Reading the interface of a minibinder against ribosomal protein L38e

The starting design is a 72-residue minibinder that lays two helices across the strands and neighbouring loops of its target, 50S ribosomal protein L38e from the TACK group. All structures and binding effects described here are computed, and none has been measured.

Target sequence: MIYFSWWSEMPTEIKDVDEFIEISRRARYCLVKRLKDIVKLKLRTRRMLYTLKVKPSRTDEILKKIHCEVREI

Starting binder: ESPLVRLLSILDDIHEILVDRLRRAEREHGPNSPAARRVRAIMRIWRIIFRTVLRLVDEAEEAAEAAAAQHQ

Predicted starting complex, target first:
């Protein structure tokens, strides 16, 4: 039996880059948070914030595919 | 950058920590353990705060967009 969680458990981390890019189509913007050894990309949708963690070397490649405004934080 | 947006990002980072703590508690003590339940209780409080801050961010951004439209 599949438990249906409409109490809106908010998955905050997305691990699949292609899924993240698809979600970016309905996001208002993407926040870029650069840390020492990792970059966190955060998609701001109406009710949720989704995070993808990427290596600094892969960040620009992924940002070229993002379908919304990008903002550095 | 807006203080509210920075707060939203901090809250999201805290959520990542809480999820990690929950998974550790479930692995080490069991899914229905007091440790896991405590983390879930904290996560419910986090959710209320996050939704409130997100709503405030939405309102601030809508106000900014309306102001910008009046300068055209």
């Amino acid at each position: 039996m599949i438990y249906f969680s409409w109490w809106s458990e908010m998955p905050t981390e997305i691990k699949d880059v292609d899924e993240f890019i698809e979600i970016s189509r309905r996001a208002r913007y993407c926040l870029v948070k650069r840390l020492k050894d990792i970059v966190k990309l955060k998609l701001r949708t109406r009710r949720m914030l989704y995070t993808l963690k990427v290596k600094p070397s892969r960040t620009d490649e992924i940002l070229k595919k993002i379908h919304c405004e990008v903002r550095e934080i | 950058e807006s203080p509210l947006v920075r707060l939203l990002s901090i809250l999201d980072d805290i959520h990542e920590i809480l999820v990690d703590r929950l998974r550790r508690a479930e692995r080490e003590h069991g899914p229905n353990s007091p440790a896991a339940r405590r983390v879930r209780a904290i996560m419910r409080i986090w959710r209320i705060i996050f939704r409130t801050v997100l709503r405030l961010v939405d309102e601030a951004e809508e106000a900014a967009e309306a102001a910008a439209a009046q300068h055209q």

The binder's first helix faces a lysine-rich part of the target, while its second runs past target M10 and a group of arginines. Each mutant carries one change to the best design so far and is compared with it, and a change is kept only if the mutant ranks higher.

On the first helix, binder D13 forms salt bridges with target K33, K40 and K42, so what does D13Q do? The mutant ranks far lower, and it cannot be placed on the target with confidence. The clustered lysines probably need a negative charge, which glutamine lacks.

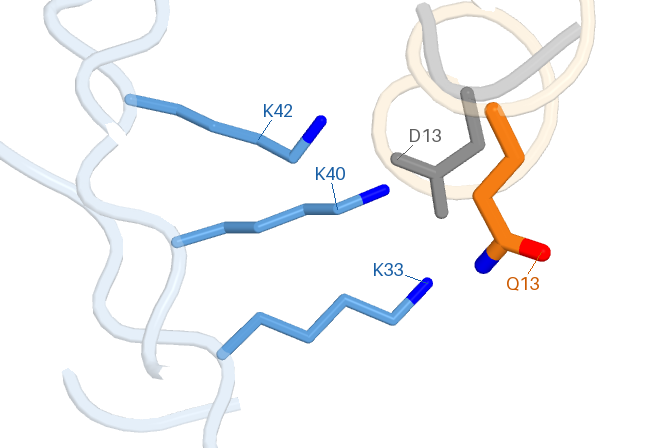
D13Q laid onto the earlier design's pose, with the old side chain in gray, the new one in orange and target K33, K40 and K42 in blue. Each close-up shows one of several predicted models, with close polar atoms joined by dashes; the text goes by what most predictions agree on, which may be fewer bonds.

What about H15T, where the first-helix histidine only grazes target M10 and T12? The ranking hardly moves. Threonine rests against target P11, apparently trading one modest contact for another.

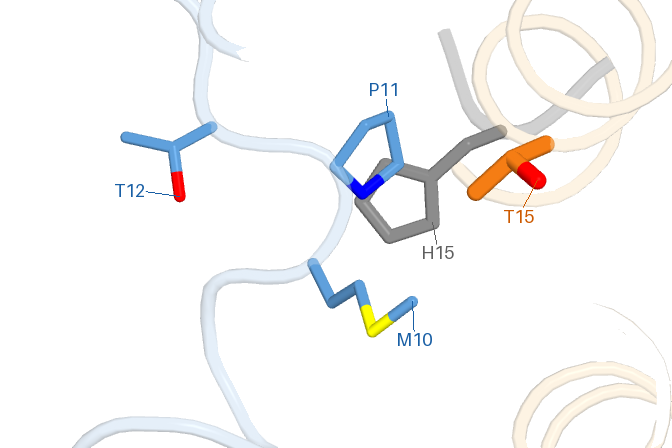
H15T beside target M10, P11 and T12.

On the second helix, binder R47 lies against target M10. How does R47H fare? It ranks about the same. Histidine settles on target W7, and binder F50 leaves target L49, which suggests that this side of the interface can rearrange at little cost.

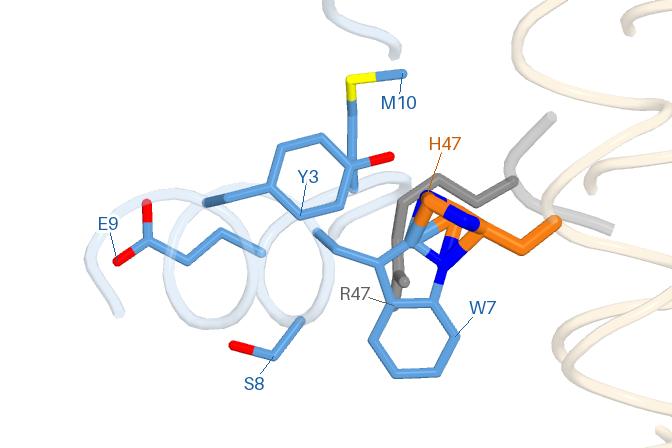
R47H with target W7, S8, E9 and M10.

A turn further along, binder R51 brushes target W7. Does R51H matter? It is expected neither to help nor to hurt. Histidine only skims target M10, and binder F50 again loses target L49. Neither side chain seems to contribute much at position 51.

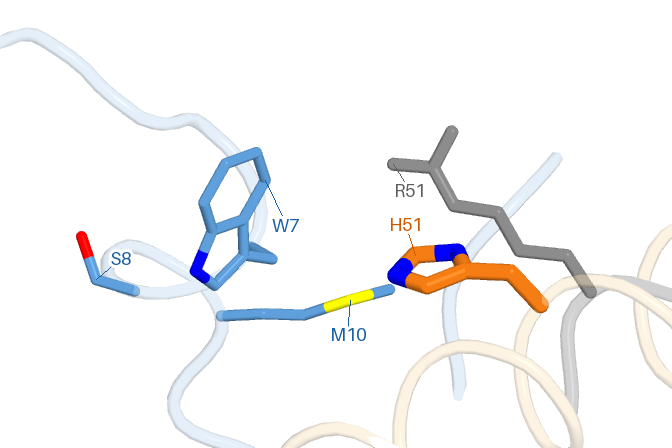
R51H near target W7, S8 and M10.

Binder D12, on the first helix, forms a salt bridge with target K42, hydrogen-bonds to T51 and touches L49. What follows from D12Y? This mutant ranks lower. Tyrosine lies against target P11 and L49 but gives up the polar links to K42 and T51, and the ring's packing probably cannot repay that loss.

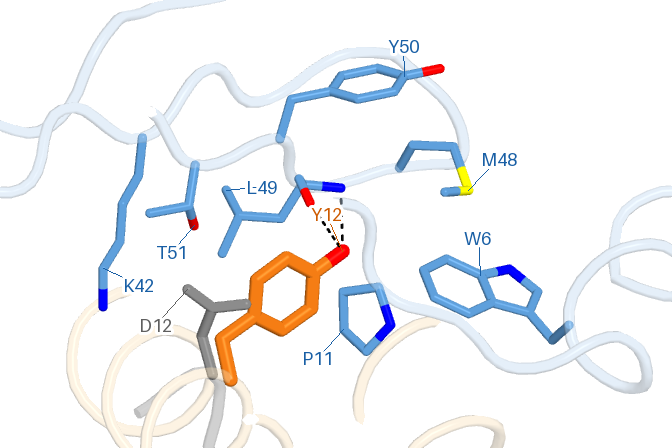
D12Y among target P11, K42, L49 and T51.

How does H15Y compare with the histidine and its faint contact with target M10 and T12? The two rank about level. Tyrosine packs against target M10 and P11, while binder D58 gains a hydrogen bond to the backbone of target R47 and binder F50 loses target L49. Position 15 appears tolerant of both smaller and larger side chains.

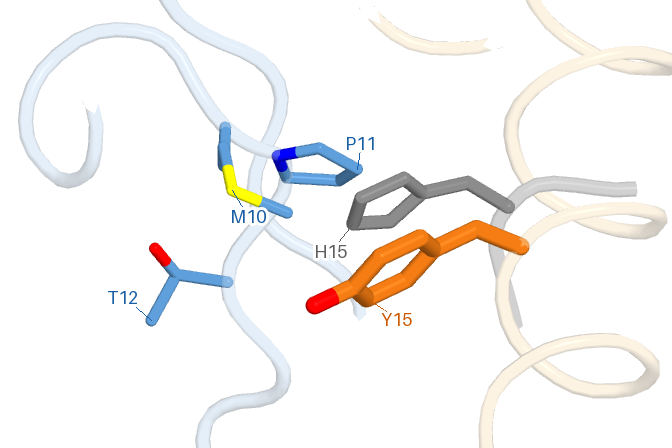
H15Y beside target M10, P11 and T12.

Binder F50, on the second helix, leans on target L49. What does adding a hydroxyl with F50Y do? The rank is essentially unchanged. The ring now meets target M10 and P11, and binder H15 and D58 pick up contacts too, so a longer list of contacts need not mean stronger predicted binding.

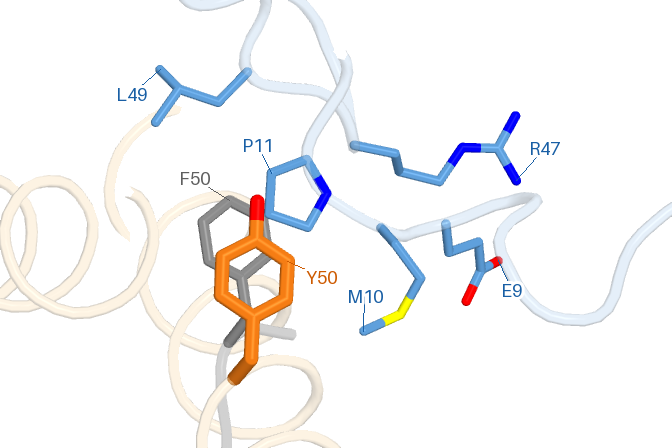
F50Y with target M10, P11, R47 and L49.

Binder L54 sits on the second helix against target R44 and R47. What happens with L54F? The mutant ranks higher and becomes the best design so far. Phenylalanine keeps those neighbours and also reaches target R46 and M48, although binder F50 leaves target L49. A broad ring plausibly covers this loop better, since arginines offer flat faces and long aliphatic stems to pack against.

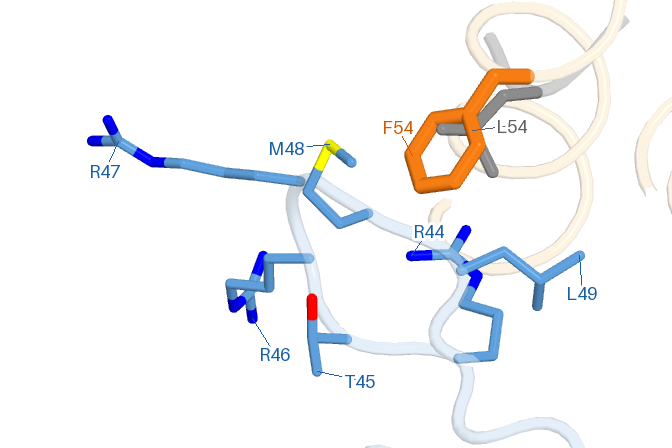
L54F with target R44, R46, R47 and M48.

Binder E16, on the first helix, pairs with target K40 and K53 but also lies near the like charge of target E13. Which way does E16W go? It is expected to hurt. Tryptophan packs along target P11, T12 and E13, and the lost salt bridges probably outweigh both that packing and any relief from repulsion.

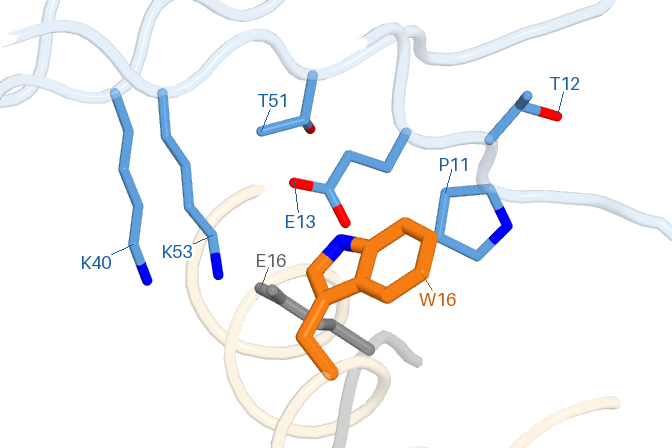
E16W with target P11, T12, E13, K40 and K53.

In the best design so far, binder L8 on the first helix scarcely reaches target L49. What does L8W bring? The mutant ranks far lower. Tryptophan does contact target R44 and L49, but binder F54 loses target M48. The bulky ring may disturb the packing around R44, though the contacts do not explain so large a drop.

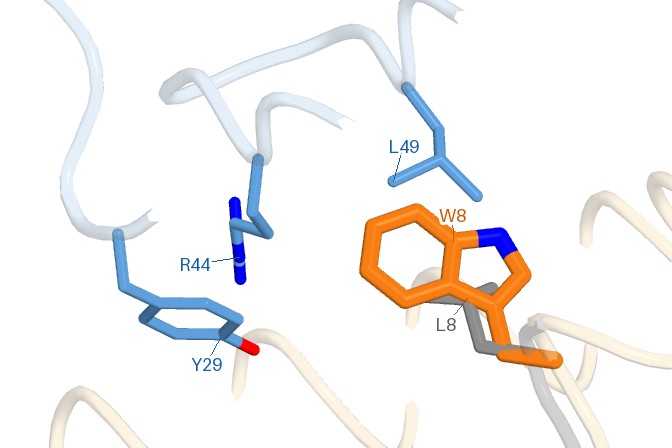
L8W near target Y29, R44 and L49.

What if D13W puts an aromatic ring where the aspartate pairs with target K33, K40 and K42? This change is expected to hurt greatly. As with glutamine, no reliable bound arrangement emerges. Two very different neutral residues fare alike, which points to the missing charge as the cause.

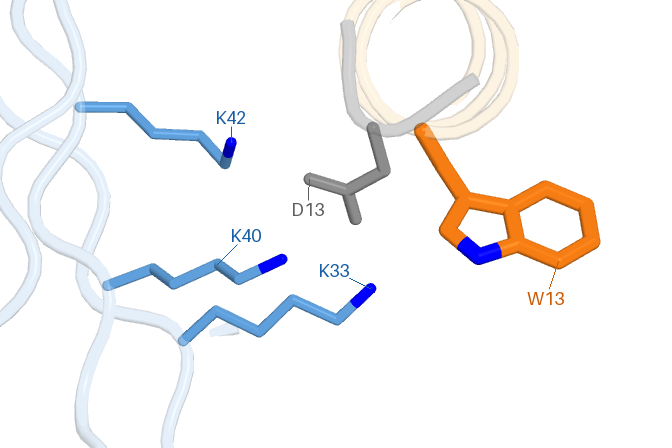
D13W with target K33, K40 and K42.

Binder L22, on the first helix, has no consistent partner on the target. Does L22E make a difference? The mutant ranks much the same. Glutamate finds no lasting partner either, which probably explains the indifference, even though binder D12 now touches target P11 and binder M43 touches target W7.

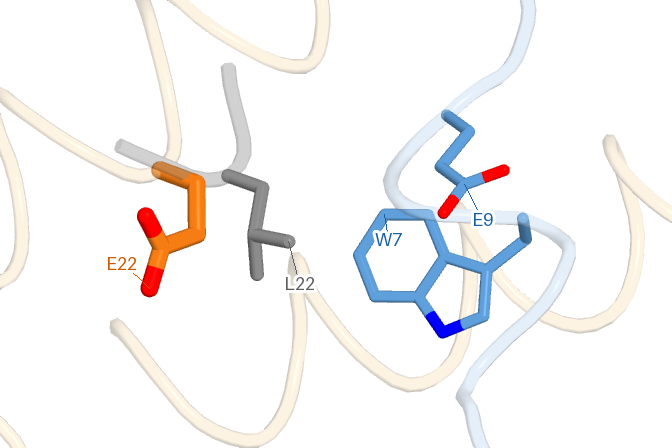
L22E with target W7 and E9.

How does D12S fare, given the aspartate's links to target K42, L49 and T51? It ranks higher and is carried forward alongside L54F. Serine hydrogen-bonds to both K42 and T51, and binder S9 gains a backbone hydrogen bond to target K42. Taken with the tyrosine mutant, this suggests that the site suits a small hydrogen-bonding residue and does not require a charge.

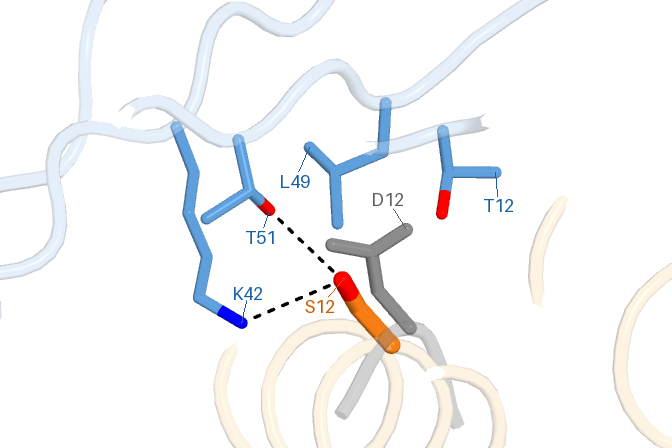
D12S among target T12, K42, L49 and T51.

On the second helix, binder E61 forms salt bridges with target R28 and R44, and both hydrogen-bonds to and rests on Y29. What is the effect of E61I? The mutant ranks far lower, and its position on the target becomes uncertain. Isoleucine can supply neither the charge nor the side-chain hydrogen bond, so an anchor is probably lost.

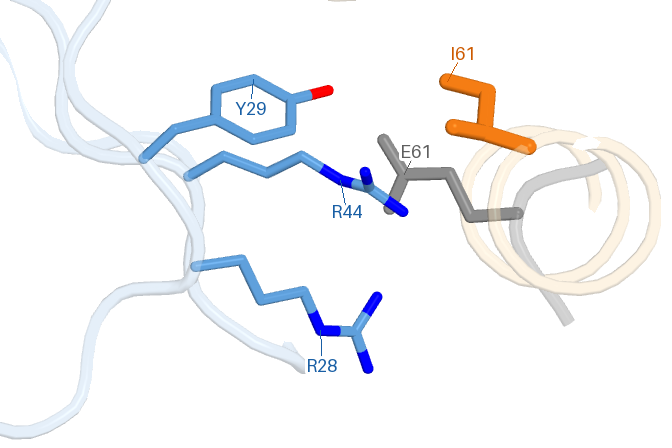
E61I with target R28, Y29 and R44.

Binder S9, within the first helix, has that backbone hydrogen bond to target K42. What does S9P do? It is expected to hurt badly. Proline touches target L31, K42 and I73, but the hydrogen bond disappears, and binder E1, V5 and L8 lose their packing. Proline lacks the amide hydrogen that a helix relies on, so it may distort this whole stretch.

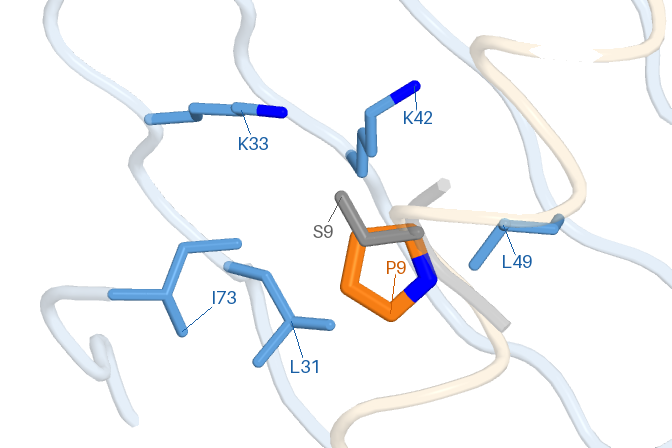
S9P near target L31, K42 and I73.

Binder F54 covers target R44, R46, R47 and M48. Where does F54D land? It ranks about level, so phenylalanine stays. Aspartate makes a salt bridge and a backbone hydrogen bond with target R44, while binder D58 loses its own bridge to that arginine. This basic patch seems to accept charge pairing in place of broad packing.

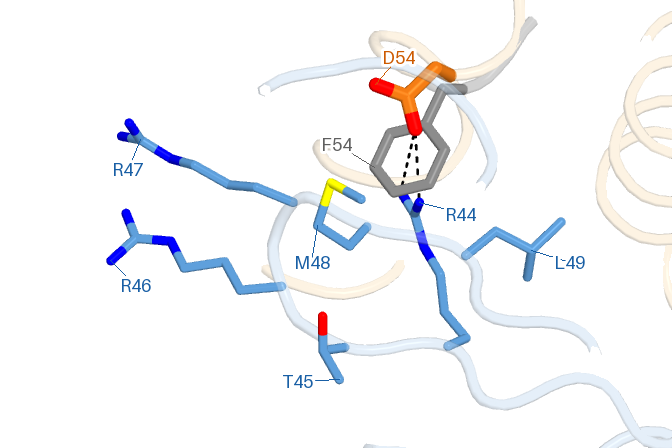
F54D with target R44, R46, R47 and M48.

Binder R51 now makes only glancing contact with target F4 and W7. What comes of reversing its charge with R51E? The change is expected to help, and it is kept. Glutamate packs against target W7, and binder H15 gains contacts with target S8 and T12, though binder L8 leaves target L49 and binder S9 loses its backbone hydrogen bond. An acid may suit this generally basic target better than arginine or histidine, but no new salt bridge appears to confirm that.

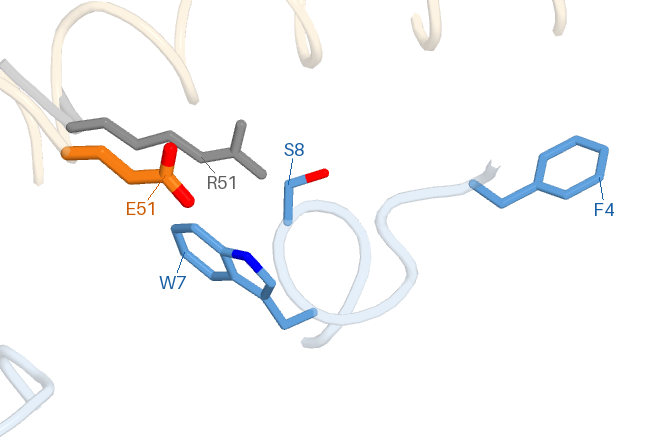
R51E near target F4, W7 and S8.

The best design overall combines D12S, R51E and L54F. It ranks far higher than the start, and its interface is predicted with confidence.

Final binder: ESPLVRLLSILSDIHEILVDRLRRAEREHGPNSPAARRVRAIMRIWRIIFETVFRLVDEAEEAAEAAAAQHQ

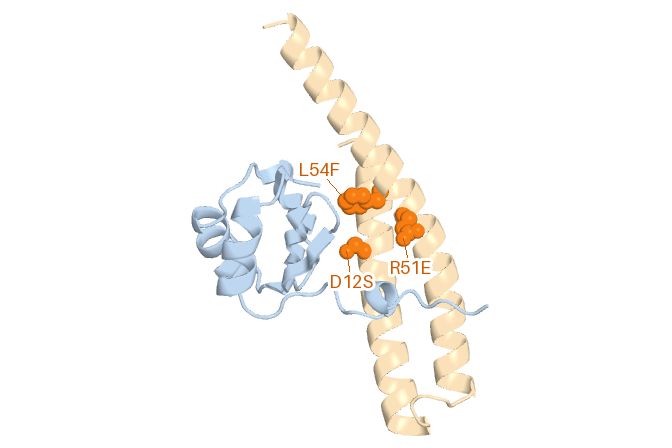
The whole final complex, with the target in pale blue, the binder in pale orange and the changed side chains S12, E51 and F54 as orange spheres.

The predictions favor a binder that meets this target's basic patches with acids: D13 against target K33, K40 and K42, E16 against target K40 and K53, and E61 against target R28 and R44. They also favor a small hydrogen-bonding side chain at binder position 12, glutamate at 51 beside target W7, and phenylalanine at 54, where aspartate does about as well. Binder positions 15, 22, 47 and 50 tolerate the changes tried. The things to avoid are neutral replacements for the acids at 13, 16 and 61, bulky rings at 8 and 12, and proline at 9 within the first helix.